The surface covered by this binder is an exposed strand edge on a DUF2441 domain-containing protein from Burkholderia, together with a proline-rich loop and a neighbouring helix. Strand edges offer backbone hydrogen bonds, while loops and helices offer side chains to lean against. The binder, a 66-residue minibinder, meets this surface mainly through its first two strands and its second helix.

Target sequence: MAATYFHVCPIPLEEGSVICPGNFGRVINQYRPRDLGTLASRELSFEIVRLQHFPARPSRLTSIFLLPTVAHATVYRHQYAFSSLIYEVEPIDEKEVFNGDMSLITTLFPTEFTPAIPFMMDLARQYWTGLGEIQQTSELLTEAAVRIVRRLDIPDLIVGAPGATGS

Starting binder: MRFDVELSDDAREIADILRQRGTATVYADSRGDYYIYVYRDGERVANYFLSADDFDNLDLFLLNMR

The two are predicted to dock like this:
């Protein structure tokens, strides 16, 4: 029985659509010198560590990113992909689905004097170890293409509901 | 992260239809290129072939909209 996962995407897709992996890596591959910065350095550091120590893991640069539950997808959309749609998807082949810790991707440097490369490479070593169980910070990577099973009609969260709870 | 994109003419046509309540069926081939069928009101109104890069740029363009 095939596992199902969730994908956040701004394109209004019909059921049965098939999306290839690797979109994140292809976008990074289009970065110009003015687009380079901490993001590009992080992704290169993570890929170098993967190649050196965890070569069987799916690369962030050739994977599609999926979420394990509707709740994860809803939070991801709220934080990073406002107004996107949430889809239930299924991989169409038998490639690994890696459970990574997204909190290691969003970690800020402790200080402005922190040597960036050693810090990023240490985070990468932690990242490629992977999570044993699904956590709130899980993101899933696979080099499989995925089929759209259905669109979920989950409303966008409303930002800044004023005064309702004091926060 | 926002990243300015240029759409191919075909991708811009697709975006325009999708913005007007259109939908798409997409099929990625083994190379990651896409056959795209675009619908409005349940009827196919156009079809396109996009490279993986053109499709990713369309995705990113739509993400960058409100």
């Amino acid at each position: 029985m095939a596992a199902t996962y969730f994908h956040v995407c701004p394109i209004p897709l019909e059921e049965g659509s098939v999306i290839c992996p690797g979109n994140f890596g292809r976008v990074i591959n289009q970065y110009r010198p003015r687009d380079l910065g901490t993001l590009a350095s992080r992704e290169l550091s993570f890929e170098i560590v993967r190649l050196q120590h965890f070569p069987a893991r799916p690369s962030r640069l050739t994977s599609i990113f999926l979420l394990p539950t509707v709740a994860h997808a809803t939070v991801y959309r709220h934080q990073y992909a406002f107004s996107s749609l949430i889809y239930e998807v299924e991989p169409i082949d038998e490639k690994e689905v890696f459970n990574g810790d997204m909190s290691l991707i969003t970690t800020l440097f402790p200080t402005e004097f922190t040597p960036a490369i050693p810090f990023m490479m240490d985070l990468a070593r932690q990242y490629w170890t992977g999570l044993g169980e699904i956590q709130q910070t899980s993101e899933l990577l696979t080099e499989a293409a995925v089929r759209i099973v259905r669109r979920l009609d989950i409303p966008d969260l409303i930002v800044g509901a004023p005064g309702a709870t004091g926060s | 992260m926002r990243f300015d994109v240029e759409l191919s003419d075909d991708a811009r046509e697709i975006a325009d239809i999708l913005r007007q309540r259109g939908t798409a069926t997409v099929y990625a081939d083994s190379r990651g290129d896409y056959y795209i069928y675009v619908y409005r009101d349940g009827e196919r109104v156009a079809n396109y072939f996009l490279s993986a890069d053109d499709f990713d740029n369309l995705d990113l363009f739509l993400l960058n909209m409100r």

None of these binders has been made or assayed, so every structure and binding effect is a computed prediction. Each candidate adds mutations to the running best, initially the starting binder, and mutated residues always belong to the binder.

The first candidate is Asp56Leu, in the second helix, where the aspartate rests against target Asn23 and Arg26 and forms a salt bridge with the latter. Judged against the running best, it confers essentially no change in predicted binding and is not kept. Leucine loses the salt bridge but touches both residues, and it and binder Leu60 now reach target Val27. Added nonpolar contact plausibly offsets the lost charge pair.

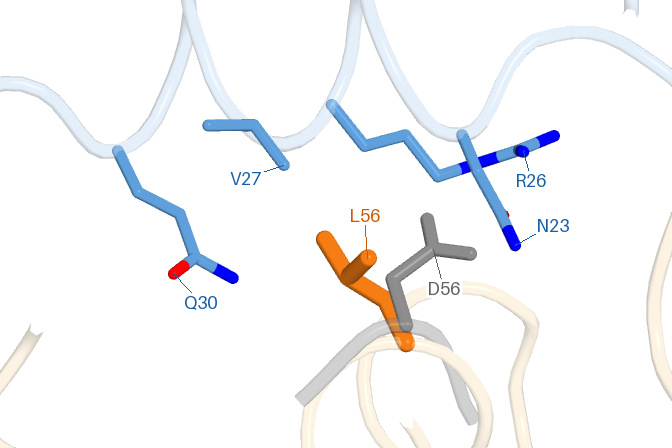
Asp56Leu beside target Asn23, Arg26, Val27 and Gln30, with the old side chain gray, the new one orange and target residues blue. Dashes in these pictures mark polar contacts in a single prediction; the description keeps to bonds found in a majority of the models.

Next come Leu18Ile in the first helix and Ala52Arg, Phe55Arg and Asn57Asp in the second. The original residues touch target Pro12, Arg26, Ile11 and Gln30 respectively, the last through a hydrogen bond. So here is the result: the variant is predicted to bind far worse. It has no reliable placement on the target. Arginines near target Arg26 and the nonpolar Ile11 look unfavorable, but the four effects cannot be separated.

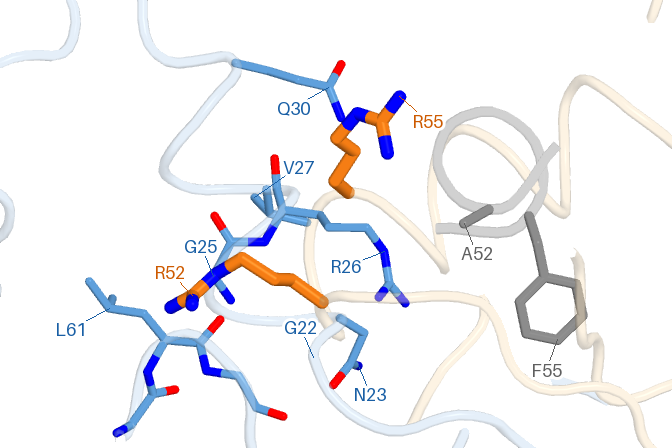
Phe55Arg and Ala52Arg overlaid on the earlier pose, near target Asn23, Arg26 and Val27.

Val26Leu, Tyr27Pro and Ala28Gly alter the first strand, alongside Leu63Phe in the second helix. Val26 and Ala28 pair with the backbone of target Val18, which Tyr27 grazes, and Leu63 meets target Ala81. When you put these into the binder, predicted affinity falls sharply. No dependable complex emerges. Adjacent proline and glycine could disrupt the pairing strand, although the two enlarged side chains may also matter.

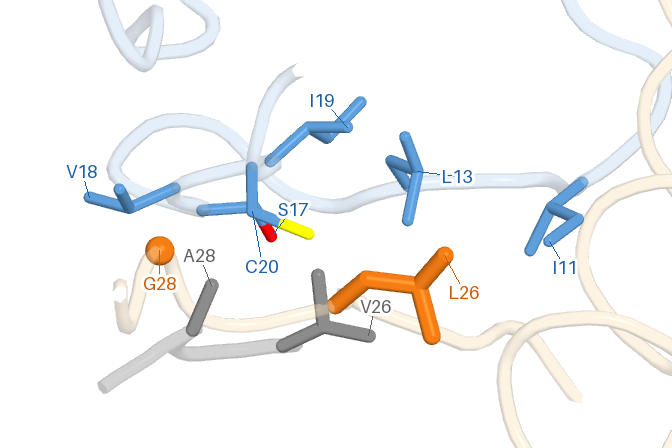
Val26Leu and Ala28Gly on the earlier pose, with target Leu13, Val18, Ile19 and Cys20.

Another candidate combines Val26Ile and Ala28Arg, at those same strand-pairing positions, with Ser30Glu and Leu62Ala. Ser30 lies in a loop without lasting target contact, while Leu62, in the second helix, covers target Pro10 and Ile11. For the modelled complex, this is a strongly affinity-reducing change. The binding geometry is unresolved, leaving crowding at the strand and lost helix packing as possible causes.

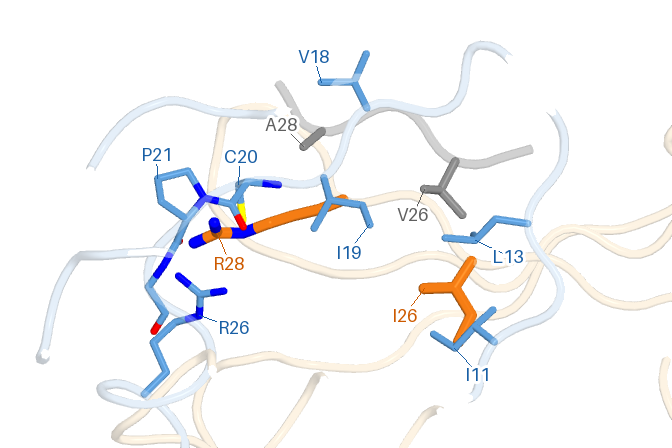
Val26Ile and Ala28Arg on the earlier pose, with target Leu13, Val18, Ile19 and Cys20.

Leu62Ile changes only the residue covering target Pro10 and Ile11. From what the model says, it likely diminishes binding greatly, and the binder cannot be placed with confidence. Isoleucine is as large and as hydrophobic as leucine, but it branches nearer the backbone and suits helices less well. Shape therefore seems to matter here.

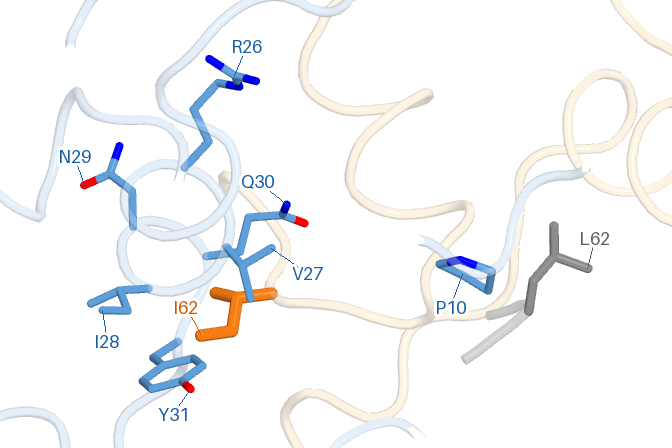
Leu62Ile on the earlier pose, with target Pro10, Arg26, Val27 and Gln30.

Now consider Thr25Ser, Ser30Ala, Asn64Gln and Met65Glu. Thr25, in the first strand, brushes target Glu14 and Ser17. The loop residue Ser30 and the second-helix residues Asn64 and Met65 make no persistent contact. Judged against the running best, the set confers improved predicted binding, and all four mutations are carried forward. Ser25 brushes the same residues and the others still lack steady contact, so the contacts do not explain the gain, and no single mutation can claim it.

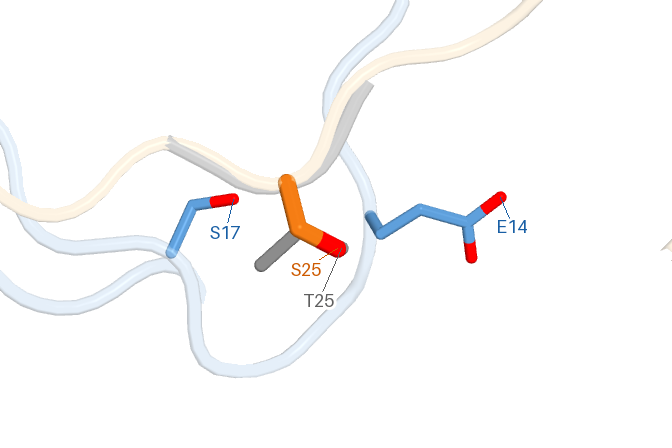
Thr25Ser beside target Glu14 and Ser17.

Asp4Met, Leu18Gln, Tyr34Phe and Asp59Ile come together. In the running best, the loop residue Asp4 forms a salt bridge with target Arg34, and Leu18 touches target Pro12. Tyr34, in the second strand, meets target Ile19 and Cys20, and Asp59, in the second helix, meets target Pro10 and Ile11. The upshot is much weaker predicted binding, with no trustworthy pose. Several separate contacts are altered at once, and any of them could be responsible.

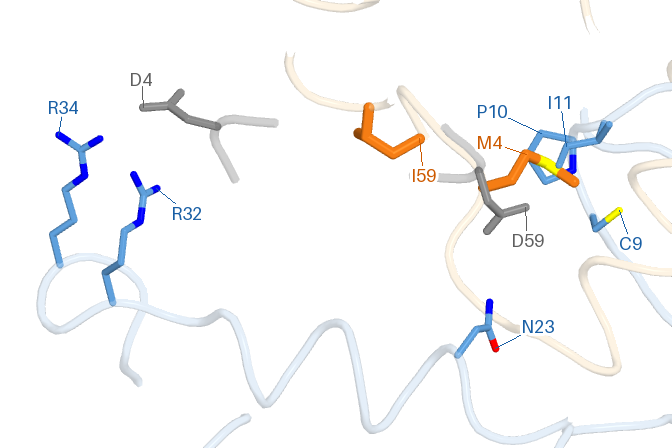
Asp59Ile and Asp4Met on the earlier pose, with target Pro10, Ile11, Arg32 and Arg34.

The next set is Phe3Tyr, Ala24Lys, Phe55Leu and Leu63Met. Phe3, in the N-terminal loop, lies against target Gln30, Tyr31 and Asp35, and Ala24, in the first strand, bonds to the backbone of target Pro12 and Glu14. Phe55 and Leu63 touch target Ile11 and Ala81 respectively. When you introduce all four, computed affinity drops steeply, and no clear arrangement is found. A long lysine may fit poorly where two backbones meet, though this candidate does not isolate it.

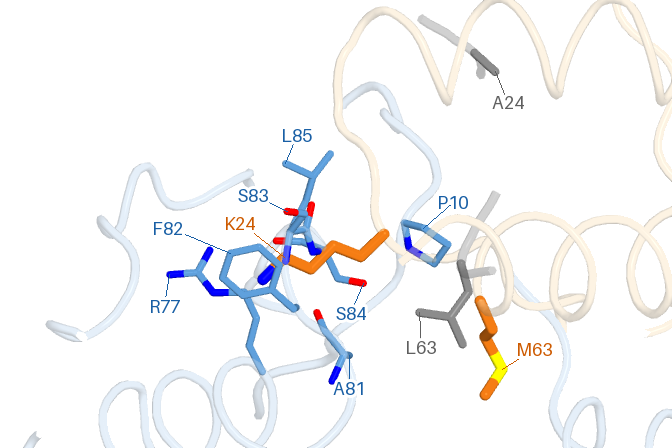
Ala24Lys and Leu63Met on the earlier pose, with target Pro10, Ala81, Phe82 and Ser83.

Tyr34Phe now appears alone. The tyrosine lies against target Ile19 and Cys20 and makes a hydrogen bond to the Cys20 backbone. For the binder in complex with the target, this is predicted to be a severely affinity-reducing change, and the pose becomes uncertain. Phenylalanine lacks only the hydroxyl, which suggests that this hydrogen bond is an important anchor.

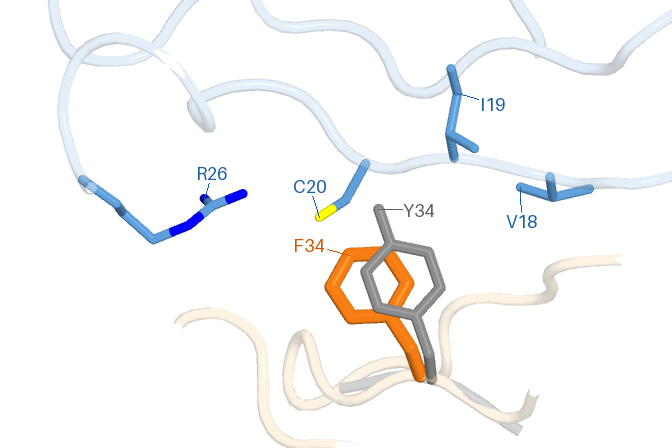
Tyr34Phe on the earlier pose, with target Val18, Ile19, Cys20 and Arg26.

Ala28Pro replaces a first-strand residue that bonds to the backbone of target Val18 and nestles against Val18, Ile19 and Cys20. According to the model, it likely enhances binding, and it joins the running best. Proline has no amide hydrogen and gives up the backbone bond, along with the Ile19 contact, while still touching Val18 and Cys20. Elsewhere, binder Met1 gains target Tyr31 and binder Phe3 loses target Gln30. These contacts hardly explain an improvement, but the proline ring may hold the backbone in a shape suited to binding.

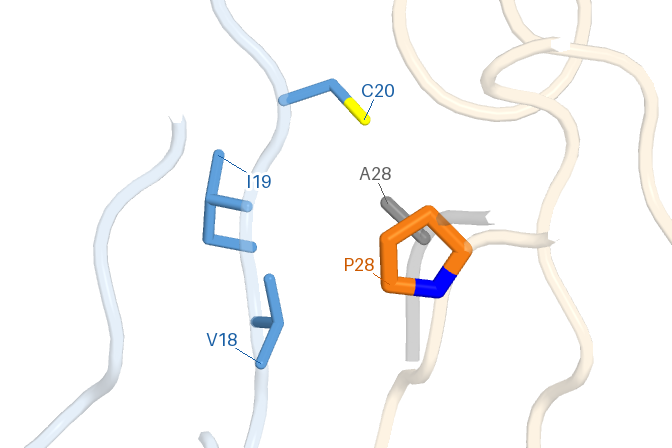
Ala28Pro beside target Val18, Ile19 and Cys20.

Asp56Tyr returns to the helix aspartate, which now hydrogen-bonds to target Asn23 as well as pairing with target Arg26. Set against the running best, it leaves predicted binding about the same and is not adopted. Tyrosine lies across target Asn23, Arg26 and Val27, while new salt bridges join binder Asp53 to target Arg26 and binder Asp4 to target Arg32. As with leucine, other contacts appear to compensate for the aspartate.

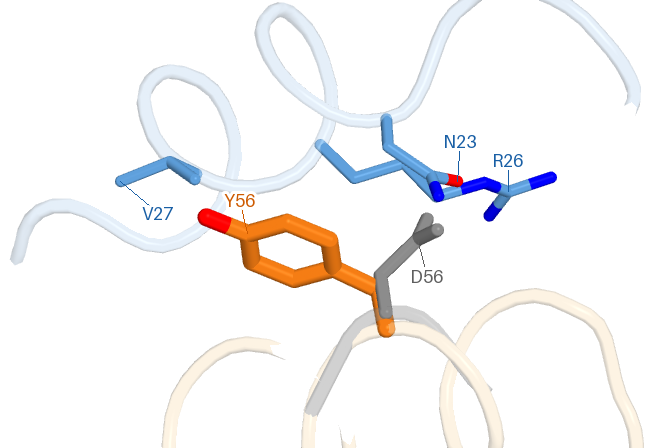
Asp56Tyr beside target Asn23, Arg26 and Val27.

Take Asp4Pro, Leu18Glu, Ala24Ile and Val26Ile together. Asp4 now only skims target Arg32, Leu18 touches target Pro12, and Ala24 and Val26 hold the target's backbone, with Val26 also against target Leu13. Here the variant is expected to bind far worse, and it adopts no convincing pose. Extra bulk along the strand or a charge beside target Pro12 might each contribute.

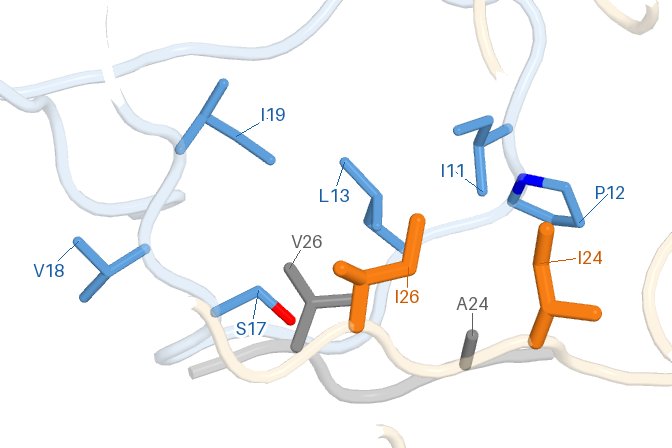
Val26Ile and Ala24Ile on the earlier pose, with target Pro12, Leu13, Ser17 and Val18.

Ala24Glu changes just the residue bonded to the backbone of target Pro12 and Glu14. When you put it into the binder, predicted affinity plunges, and no reliable complex remains. Glutamate can make the same backbone bonds in principle, so its side chain is the likely trouble. Repulsion from target Glu14 is possible, but limited room would also fit the mixed candidates carrying lysine or isoleucine here.

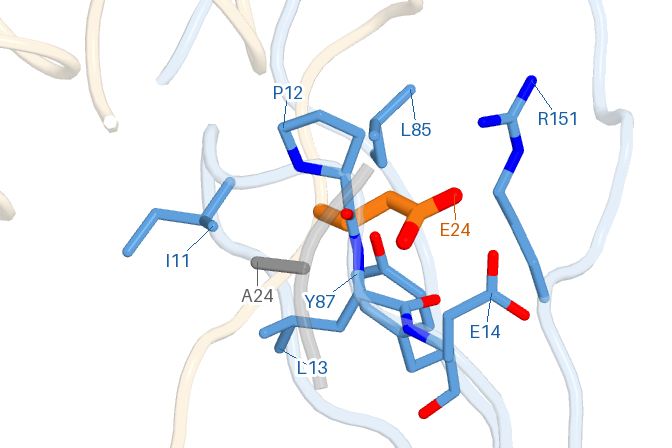
Ala24Glu on the earlier pose, with target Pro12, Leu13, Glu14 and Tyr87.

Phe3Glu, Ala24Lys, Tyr27Ser and Asp59Thr follow. Phe3 currently touches target Val27, Tyr31 and Asp35, Ala24 makes its backbone bonds, Tyr27 grazes target Gly16 and Ser17, and Asp59 meets target Pro10 and Ile11. For the computed complex, the combination is heavily affinity-reducing, with no settled geometry. Enlarging position 24 is again suspect, as is exchanging an aromatic ring for a negative charge near target Asp35.

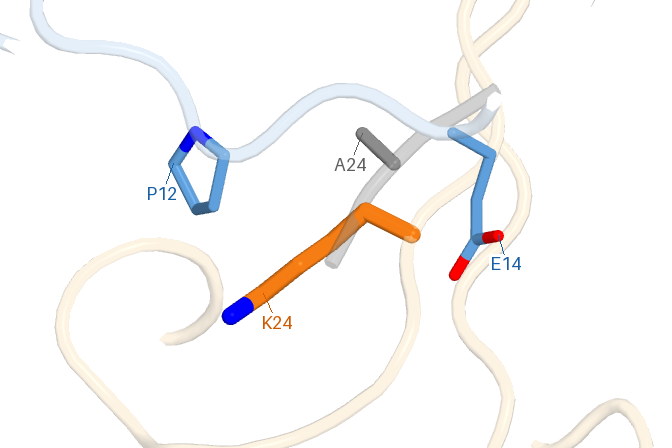
Ala24Lys on the earlier pose, with target Pro12 and Glu14.

Another candidate carries Met1Gln, Pro28Ala, Leu62Phe and Leu63Trp. Met1 touches target Tyr31, Pro28 touches target Val18 and Cys20, and the two leucines cover target Pro10, Ile11 and Ala81. The model says this likely diminishes binding by a wide margin, although it still yields a pose. Ala28 regains its backbone bond and Trp63 reaches target Pro10 as well as Ala81. However, Gln1 has no steady contact, Phe62 loses target Ile11, and binder Phe55 loses target Ile19. Undoing the proline probably costs something, and the larger rings may seat the helix less snugly.

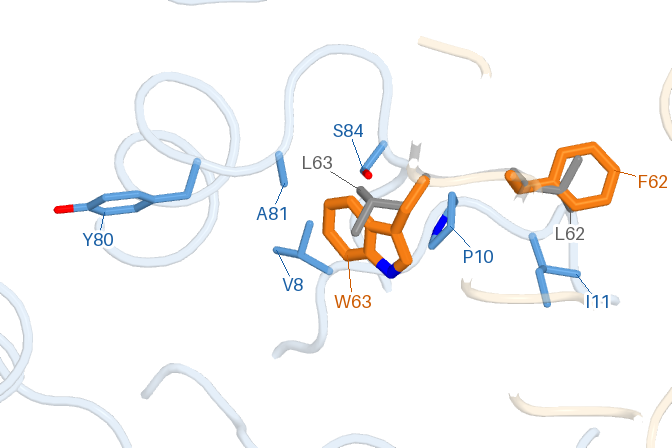
Leu63Trp and Leu62Phe beside target Pro10, Ile11, Tyr80 and Ala81.

Phe55Leu, by itself, replaces the second-helix ring that spans target Ile11 and Ile19. Judged against the running best, it confers greatly diminished predicted binding, and the binder's position is no longer well defined. Leucine is hydrophobic too, but it may lack the reach and flat face needed to cover both isoleucines.

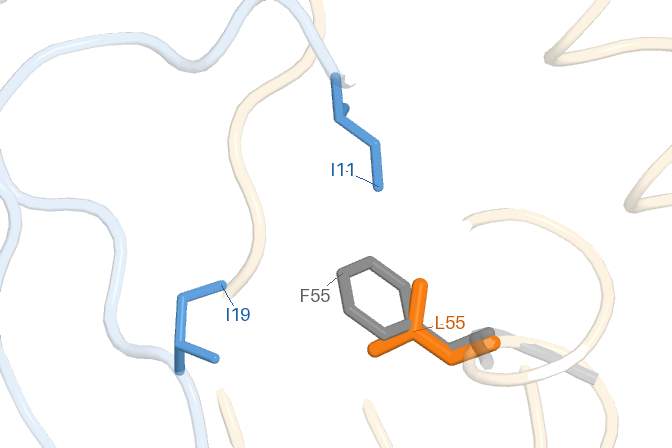
Phe55Leu on the earlier pose, with target Ile11 and Ile19.

Now take Ser25Ala, Val26Pro, Phe55Asn and Leu60Phe. Ser25 lightly touches target Glu14 and Ser17, and Val26 bonds through its backbone to target Ser17 and Val18. In the second helix, Phe55 spans the two target isoleucines and Leu60 skims target Val27. The verdict is far poorer predicted binding, without a credible pose. Proline removes an amide hydrogen from the middle of the paired stretch and asparagine removes the ring, so there are at least two plausible causes.

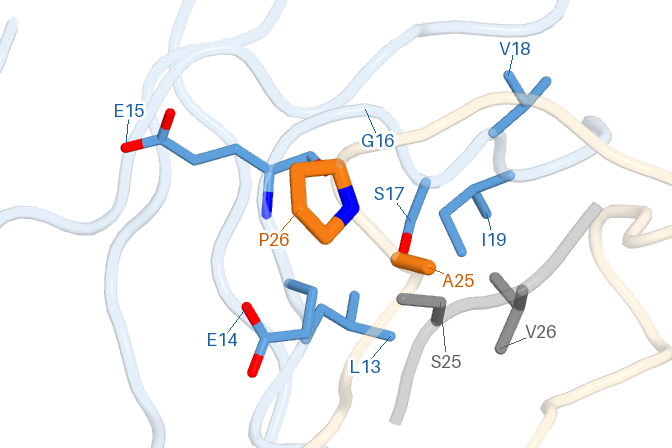
Val26Pro and Ser25Ala on the earlier pose, with target Leu13, Glu14, Ser17 and Val18.

Phe3Trp enlarges the loop ring that lies against target Val27, Tyr31 and Asp35. When you make this mutation, predicted affinity roughly holds, and the running best is unchanged. Tryptophan keeps Tyr31 and Asp35 but loses Val27, while binder Met1 and Arg66 release target Tyr31 and Ser83 respectively. The site seems to accommodate a larger aromatic without rewarding it.

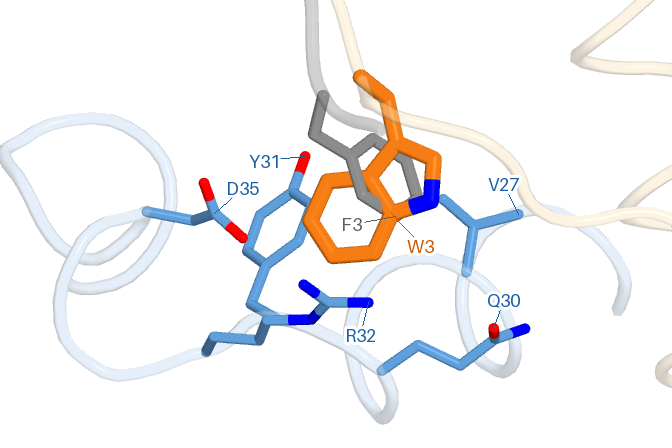
Phe3Trp beside target Val27, Gln30, Tyr31 and Asp35.

Phe55Tyr adds a hydroxyl to the ring spanning target Ile11 and Ile19. For the modelled complex, this is an approximately affinity-neutral change, and it is not retained. Tyrosine keeps only the Ile11 contact, while binder Phe3 regains target Gln30 and binder Met1 loses target Tyr31. Taken with the leucine result, this suggests that an aromatic ring matters more than touching both isoleucines.

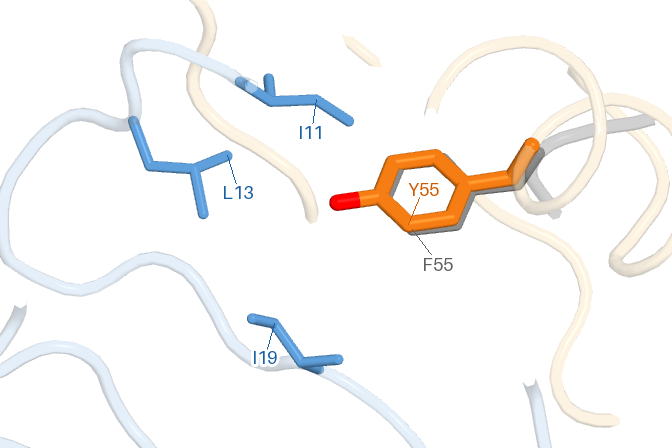
Phe55Tyr beside target Ile11, Leu13 and Ile19.

The best design overall carries Thr25Ser, Ala28Pro, Ser30Ala, Asn64Gln and Met65Glu. It is predicted to bind far better than the starting binder, with a confidently modelled interface.

Final binder: MRFDVELSDDAREIADILRQRGTASVYPDARGDYYIYVYRDGERVANYFLSADDFDNLDLFLLQER

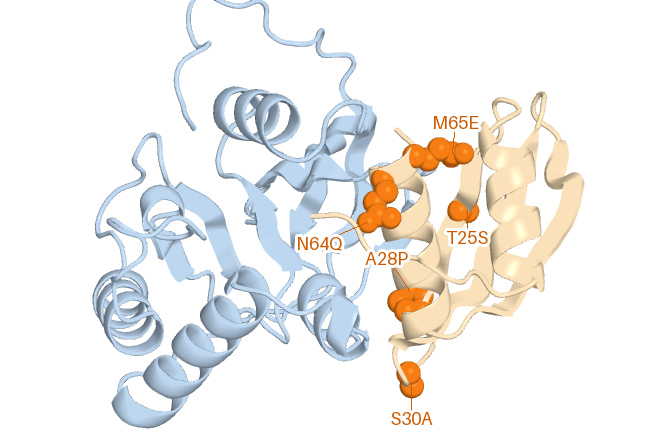
The whole final complex, with the target pale blue, the binder pale orange and side chains that differ from the start as orange spheres.

Against this target, the predictions favor a binder strand that hydrogen-bonds to target Pro12, Glu14, Ser17 and Val18. On the binder, that means a small alanine at 24 and, less certainly, valine at 26, which is only ever changed alongside other residues. Proline is preferred to alanine at 28, despite costing a backbone bond. Binder Tyr34 appears to need its hydroxyl for the backbone of target Cys20.

Over the target's nonpolar patch around Pro10 and Ile11, the predictions favor an aromatic ring at binder position 55 and leucine at 62. There is more freedom facing the target's helix, where binder position 3 takes phenylalanine or tryptophan and position 56 takes aspartate, leucine or tyrosine. Binder Ser25, Ala30, Gln64 and Glu65 are favored as a group, for reasons the contacts do not reveal. The changes to avoid are a large or charged side chain at 24 and the seemingly conservative Tyr34Phe, Phe55Leu and Leu62Ile, each of which alone brings a large predicted loss of binding.